A phenylalanine on one of the target's helices lay beside an extended stretch of backbone, offering a binder both an aromatic surface and an edge for strand pairing. The target was a bacterial flavin prenyltransferase of the UbiX family, and the binder a 69-residue miniprotein. All structures and all gains or losses in binding were computed, and none was checked by experiment.

Target sequence: MRFLVAINGASGVNLALKLAKVLSKENEVYLILSKGALKVLKEENNKKLKKYIKNTNITLLKNDDLAAPVSSGSFKLDAAFYYASSDFLAKASYGFSDTLILRSFAVNLKENRKIIIAPREMPLNELMLKNILKLNKLGCIIAPAIYAKYSKSSFKEFVIGKWCDLLGVEYKKFKRWKSE

Starting binder: GEEELIKELDELVEKLAKELEKYGYIVFVEKDAERNEEGKLVLIATILAFMEDNPKNYIYIIIFMEEEN

Backbone model:
Amino acid sequence: MRFLVAINGASGVNLALKLAKVLSKENEVYLILSKGALKVLKEENNKKLKKYIKNTNITLLKNDDLAAPVSSGSFKLDAAFYYASSDFLAKASYGFSDTLILRSFAVNLKENRKIIIAPREMPLNELMLKNILKLNKLGCIIAPAIYAKYSKSSFKEFVIGKWCDLLGVEYKKFKRWKSE
Amino acid sequence: GEEELIKELDELVEKLAKELEKYGYIVFVEKDAERNEEGKLVLIATILAFMEDNPKNYIYIIIFMEEEN
């Protein structure tokens, strides 16, 4: 299968990068990070992107490259995954397409492709919630992962496994905790 | 401790479900609890929500809560 993983600037960028790495073992993965995502990655993990994708076949695309393959409806994707900032949610809801991430989103909507949007949280304030619900009504699956403080290892594997399920990919390291 | 963590999960799930129902979503909730390798309580809830006329484009919320160390 062929996937787009697009990562915006929100806490937990490393979780979305781990998803991209997991998907890339058996699938084609195209990866975009916003400037905000790169900043969050440096601040939260003090690691460079190269270390996350080392020894992978991930194709890294630049967010300002509007000529990249994912900007075209003729470039087939089986699904697109968007790790979402509040900024992305607002701009996508209003049809902005001035970055590769937003352009790819507009294309994937037009092509009726499977789109998964993972906000960092489900905001209860009306403005942010309405943006999320609008994207759902436009045909996007909304899949936030919410964790309590101090949860590190078990949360990560559980969420990656569930996101893989939504994408139709078996995560072999993930055993469903009810089946164990 | 554990009773307070369960209550915190229940309140969050209720808030989210009520808000989604306010906007016309049909909401299903599953809750589960188990213990990690350290014996600490781990709570998981999933919320599945959809509009009746568009059930394939759902909202799937994963909530994960664990006791503090």

Residues numbered above 100 here belong to the target, and all others to the binder. The binder's third strand paired with the target from I142 to A148, near that phenylalanine, F158, while its first helix lay against L124, L129 and L133. Each trial was compared with the reference, the best design up to that point, and its substitutions were kept only if it came out ahead.

Trial 1 made F28K and I61V, and came out level in the prediction. Position 28, on the first strand, had no lasting target contact with either side chain. On the third strand, valine met M122, P144 and I146 as isoleucine had, suggesting that this nonpolar patch could accept a slightly smaller branched residue.

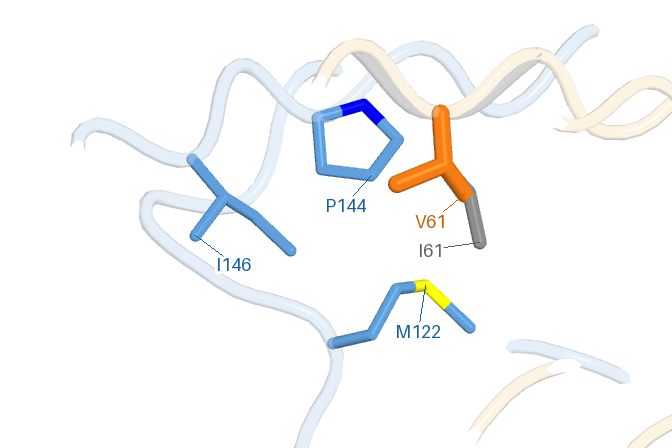
I61V beside target M122, P144 and I146, with the old side chain gray, the new one orange and target residues blue. These views use one predicted model apiece and draw its polar contacts as dashes; the description keeps to bonds found in a majority of the models.

Trial 2 combined L12F, Y23I and E68Y, and fell far behind in the prediction. No reliable binding arrangement emerged, so the new contacts were unknown. In the reference, helix residue Y23 had covered L129, K130 and L133, L12 had grazed I146, and E68 in the tail had rested on Y150. Isoleucine may have been too short to replace the ring, though either new aromatic residue could also have interfered.

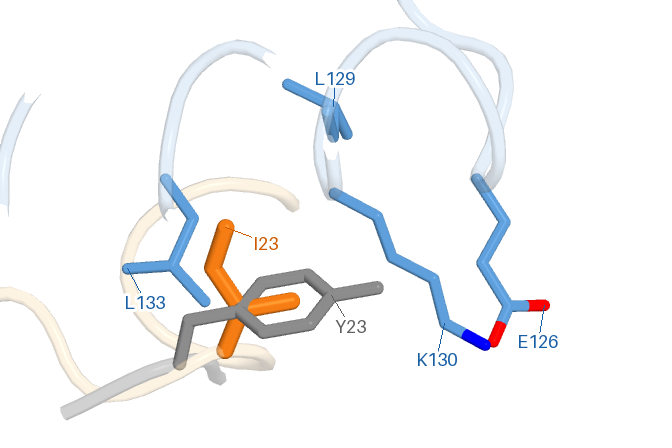
Y23I with target E126, L129, K130 and L133.

With L12K, D32I and I63T, trial 3 came out behind. D32, on the first strand, had touched W177 and formed a salt bridge with K178; uncharged isoleucine touched S179 instead. T63 only brushed I146, and K12 lost the leucine's faint contact there. Both the missing charge pair and the more polar surroundings of I146 could have weakened predicted binding.

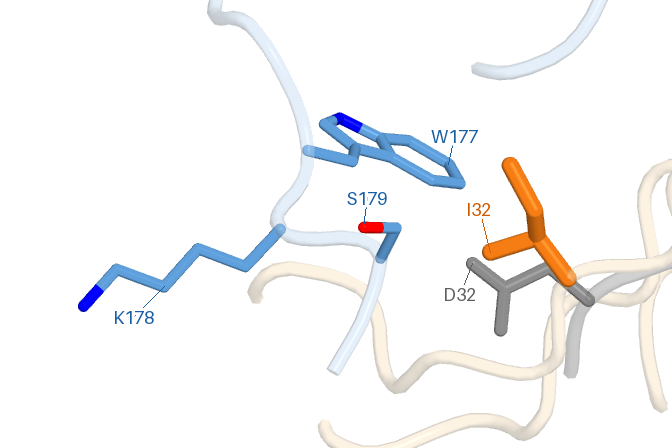
D32I with target W177, K178 and S179.

Trial 4 introduced D32T, E34D and I62E, and the prediction put it far behind. The complex could not be placed with confidence. I62 had lain against F158 and K162 in the middle of the paired strand, where burying a carboxylate would probably be costly despite the nearby lysine. The other substitutions removed the charge facing K178 and shortened a side chain that had reached W177.

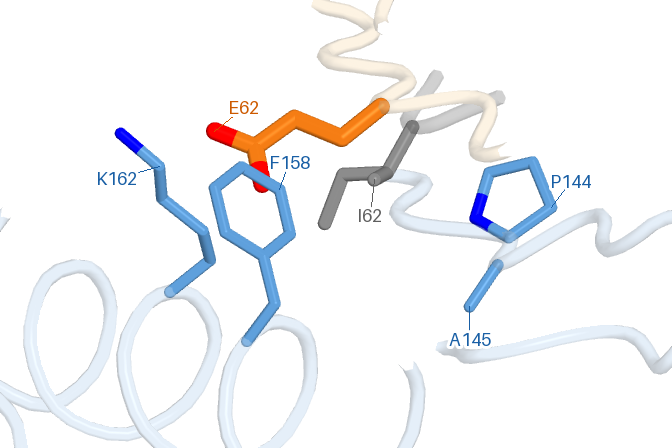
I62E overlaid on the reference pose, with target P144, A145, F158 and K162.

N57W and Y58N left trial 5 far behind, without a dependable model of the complex. Both positions sat in the loop before the third strand and had made backbone hydrogen bonds to N136. The Y58 ring had also rested on I141 and L166, nonpolar residues that asparagine would cover poorly, while tryptophan may have crowded the spot beside G139.

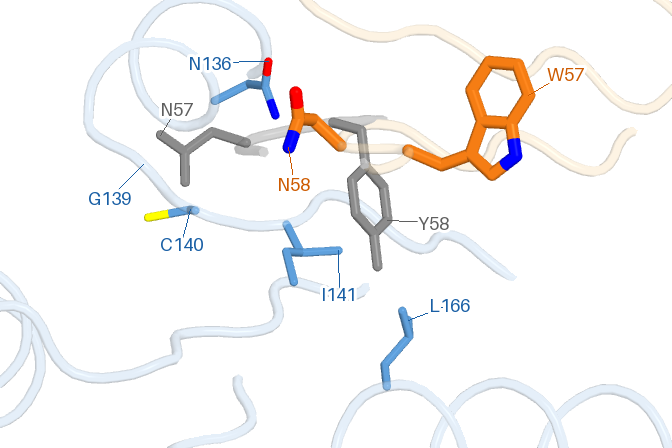
Y58N and N57W with target N136, G139, C140, I141 and L166.

Trial 6 carried I62T, I63V and E66R, and also finished far behind in the prediction. Its placement was too uncertain to read contacts from. The substitutions trimmed the nonpolar side chains facing F158 and I146 and reversed the charge of E66, which had hydrogen-bonded to S151. As in trial 4, a polar residue at 62 was a plausible culprit, but it was not tested alone.

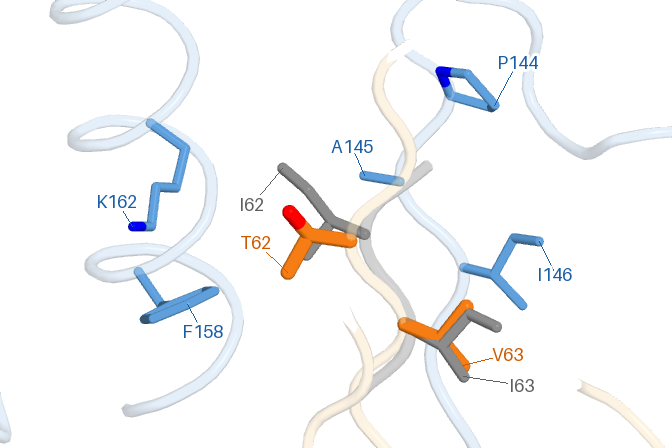
I62T and I63V overlaid on the reference pose, with target P144, A145, I146, F158 and K162.

E34T and I63M, in trial 7, came out about even with the reference. Threonine kept the first strand's contact with W177, which F64 now reached as well, while methionine only skimmed I146. The charge at 34 therefore seemed dispensable.

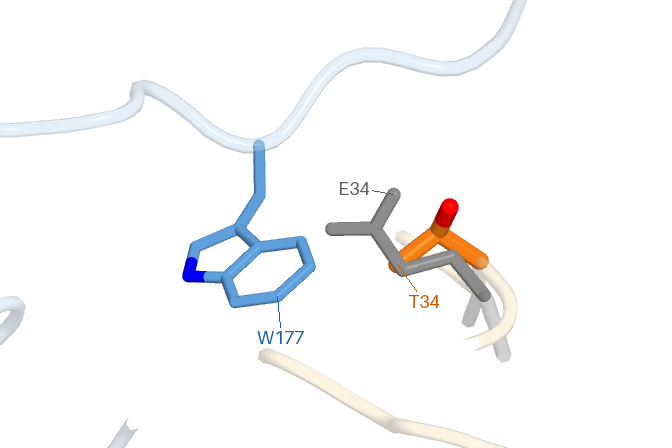
E34T with target W177.

Trial 8 brought together Y25N, N57Q and F64V, and landed far behind. No trustworthy pose was found. F64, on the third strand, had nestled among Y147, S154, F155 and F158, a largely aromatic pocket that valine would be expected to underfill. Loop residue Y25 had touched L133 and hydrogen-bonded to N136, so its ring may have been missed too. N57Q lengthened the side chain beside G139.

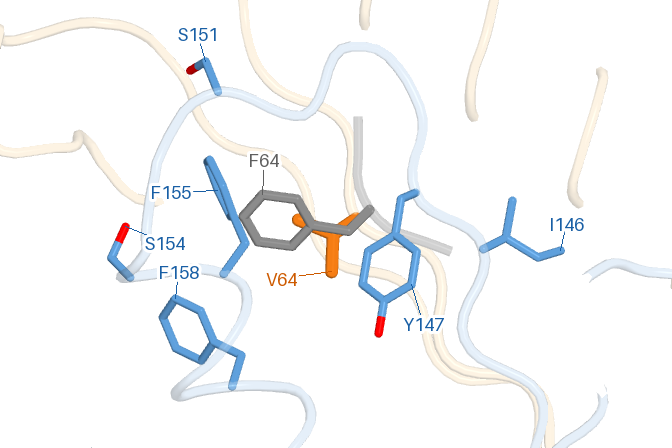
F64V with target I146, Y147, S151, S154, F155 and F158.

Trial 9 paired N57S with I63M, and the prediction put it neither ahead nor behind. Serine preserved the contact with G139 and the hydrogen bond to N136, which used the backbone and so needed no asparagine side chain. Methionine lay against I146, again passing as a nonpolar substitute for isoleucine.

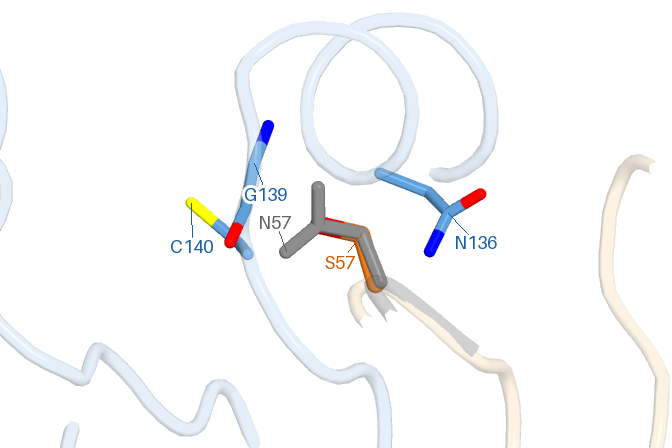
N57S with target N136, G139 and C140.

Trial 10 made I44Q, T46V and E68Q, and came out ahead in the prediction. On the second strand, Q44 kept F158 but lost W177, and V46 met K162, where threonine had made no steady contact. Q68 went from resting on Y150 to touching K149 and hydrogen-bonding with the backbone of both. Unlike glutamate, its amide could donate to backbone carbonyls, while valine presumably suited the lysine's hydrocarbon stem. Elsewhere, I62 gained A145 and M65 left A148. All three substitutions entered the reference.

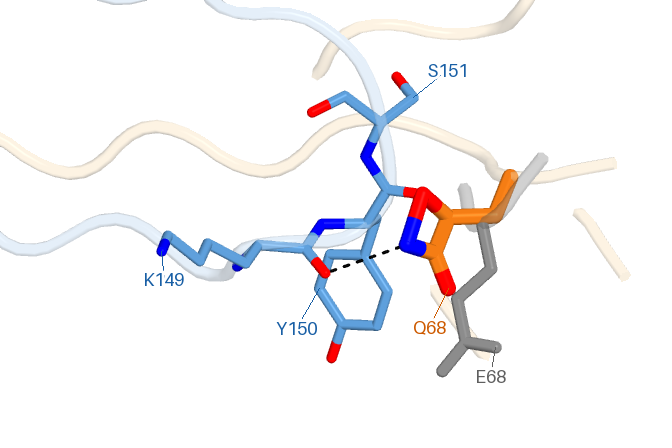
E68Q with target K149, Y150 and S151.

E38H, I59P and E67K put trial 11 far behind, with no credible bound arrangement. Loop positions 38 and 67 had lacked steady target contacts, whereas I59 had touched M122, N136 and I142 at the start of the paired strand. Proline lacks a backbone NH and restricts the chain's shape, so distortion of that strand was the likeliest explanation.

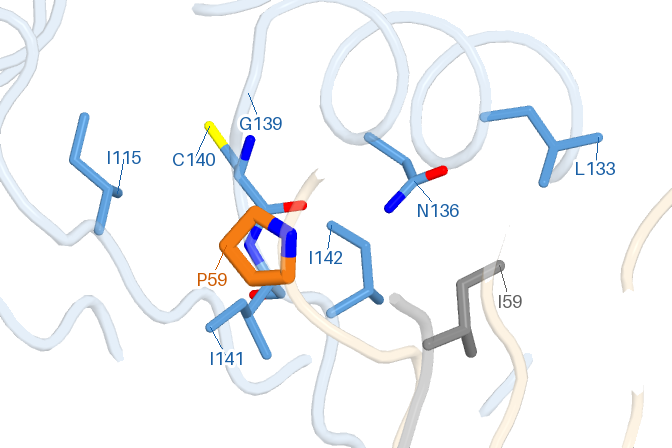
I59P overlaid on the reference pose, with target I115, L133, N136, G139, C140, I141 and I142.

Trial 12, with D32E, Y58F and F64Y, moved ahead in the prediction. Y64 stayed in the aromatic pocket, touched Y147 and gained a hydrogen bond to S154, though the backbone bond to A148 was lost. A hydroxyl plausibly suited a pocket with serine at its edge. F58 kept the tyrosine's contacts, and the longer E32 reached W177, which D32 no longer touched. E30 also met W177, while L16 and E19 slipped off M122 and L124. The three substitutions were carried forward.

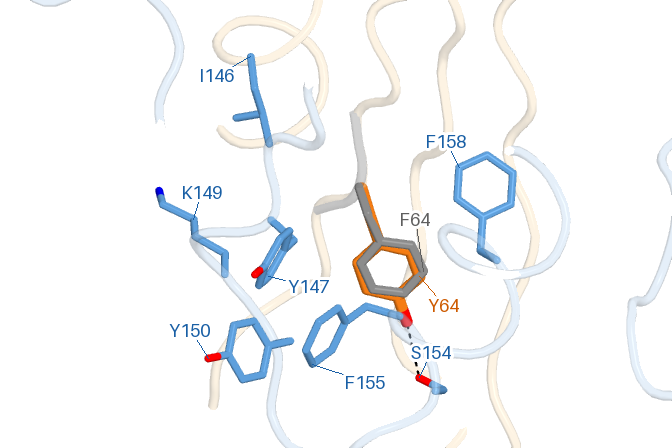
F64Y with target I146, Y147, K149, Y150, S154, F155 and F158.

Trial 13 restored two starting residues through Q44I and F58Y, and came out behind. Isoleucine still touched F158 and W177 but could not make the hydrogen bond to W177 that Q44 formed in this reference. V46 lost K162, and E30 and E32 left W177, although L16 regained M122. Y58 made the same contacts as F58, so these revealed no cost for its hydroxyl.

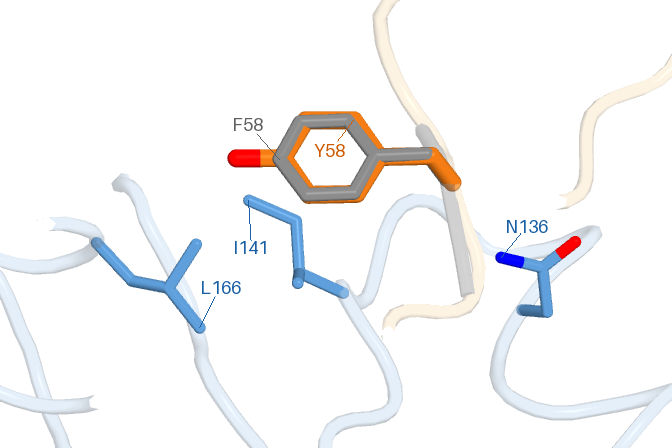
F58Y with target N136, I141 and L166.

L16Y and L20M, both on the first helix, took trial 14 ahead in the prediction. L16 had only grazed M122 and I146; tyrosine settled against both, reached L124 and hydrogen-bonded to the M122 backbone. M20 exchanged a faint contact with L133 for a fuller one with M122. The longer side chains apparently filled a gap between helix and target. Y60 gained A143, while E30 and E32 left W177 and Q44 lost its hydrogen bond there, suggesting that those contacts were optional. This design became the reference.

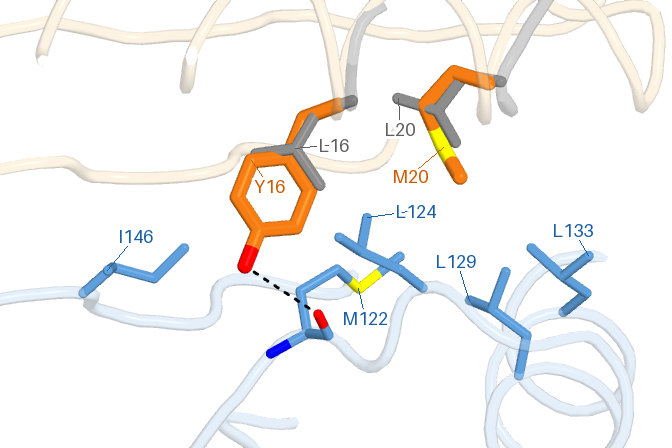
L16Y and L20M with target M122, L124, L129, L133 and I146.

Trial 15 made the reversions Y16L, F58Y and Y64F, and dropped far behind. Leucine lost L124 and the bond to M122, retaining only light contact with M122 and I146. F64 regained the backbone bond to A148 but lost Y147 and the bond to S154, while position 58 kept its partners. E8, V46 and Y60 also lost contacts, and renewed ones with W177 did not compensate. The result supported tyrosine at 16 and 64 without separating the three effects.

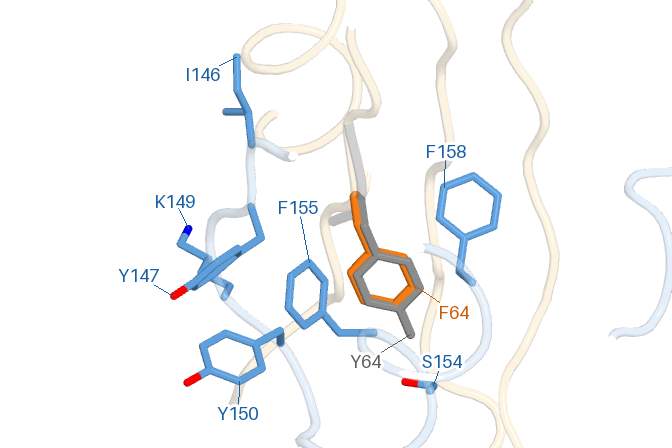
Y64F with target I146, Y147, K149, Y150, S154, F155 and F158.

In trial 16, E8F, E19D and E66N came out far behind in the prediction. On the helix, F8 touched A148 but gave up the salt bridge with K149, and the shorter D19 no longer reached L124 or L129. N66 stayed against Y150 yet lost the hydrogen bonds to S151, S154 and the K149 backbone. Each glutamate seemed to have supplied reach or charge that its replacement lacked.

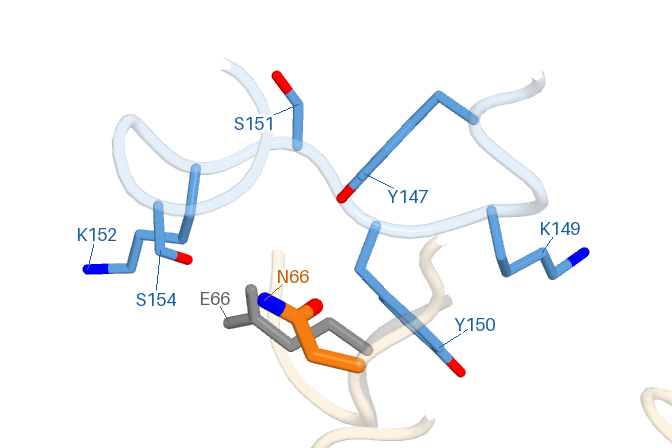
E66N with target Y147, K149, Y150, S151, K152 and S154.

The best design overall was that of trial 14, which came out far ahead of the start in the prediction, with a confidently modelled interface. It carried L16Y, L20M, D32E, I44Q, T46V, Y58F, F64Y and E68Q.

Final binder: GEEELIKELDELVEKYAKEMEKYGYIVFVEKEAERNEEGKLVLQAVILAFMEDNPKNFIYIIIYMEEQN

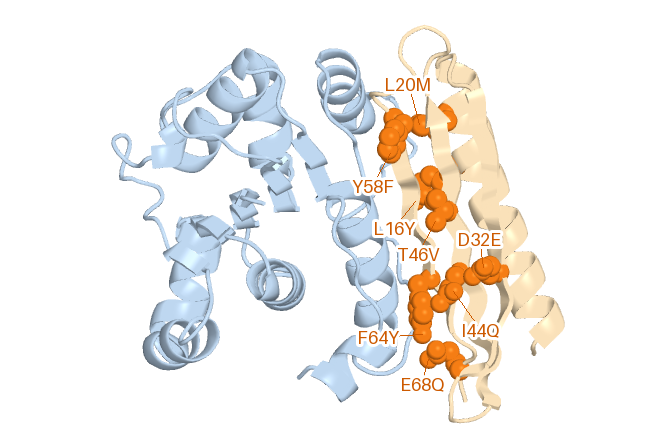
The final complex, with the target pale blue, the binder pale orange and side chains that differ from the start as orange spheres.

Taken together, the predictions favored a binder strand paired with the target's backbone from I142 to K149. Along it they favored a ring at 58 against I141 and L166, nonpolar residues at 59 and 61 to 63, tyrosine at 64 by F158 and S154, and glutamate at 66 for the target's serines. On the helix, they favored Y16 and M20 over M122, glutamates at 8 and 19, and Y23 with nearby Y25 over L133. Q44, V46 and Q68 helped as a group, while 28, 34, 57, 61 and 63 tolerated the modest or peripheral changes described. The changes to avoid, each seen only alongside other substitutions, were proline in the paired strand, polar residues at 62, small replacements for the interface rings, and loss of the glutamates' reach or charge.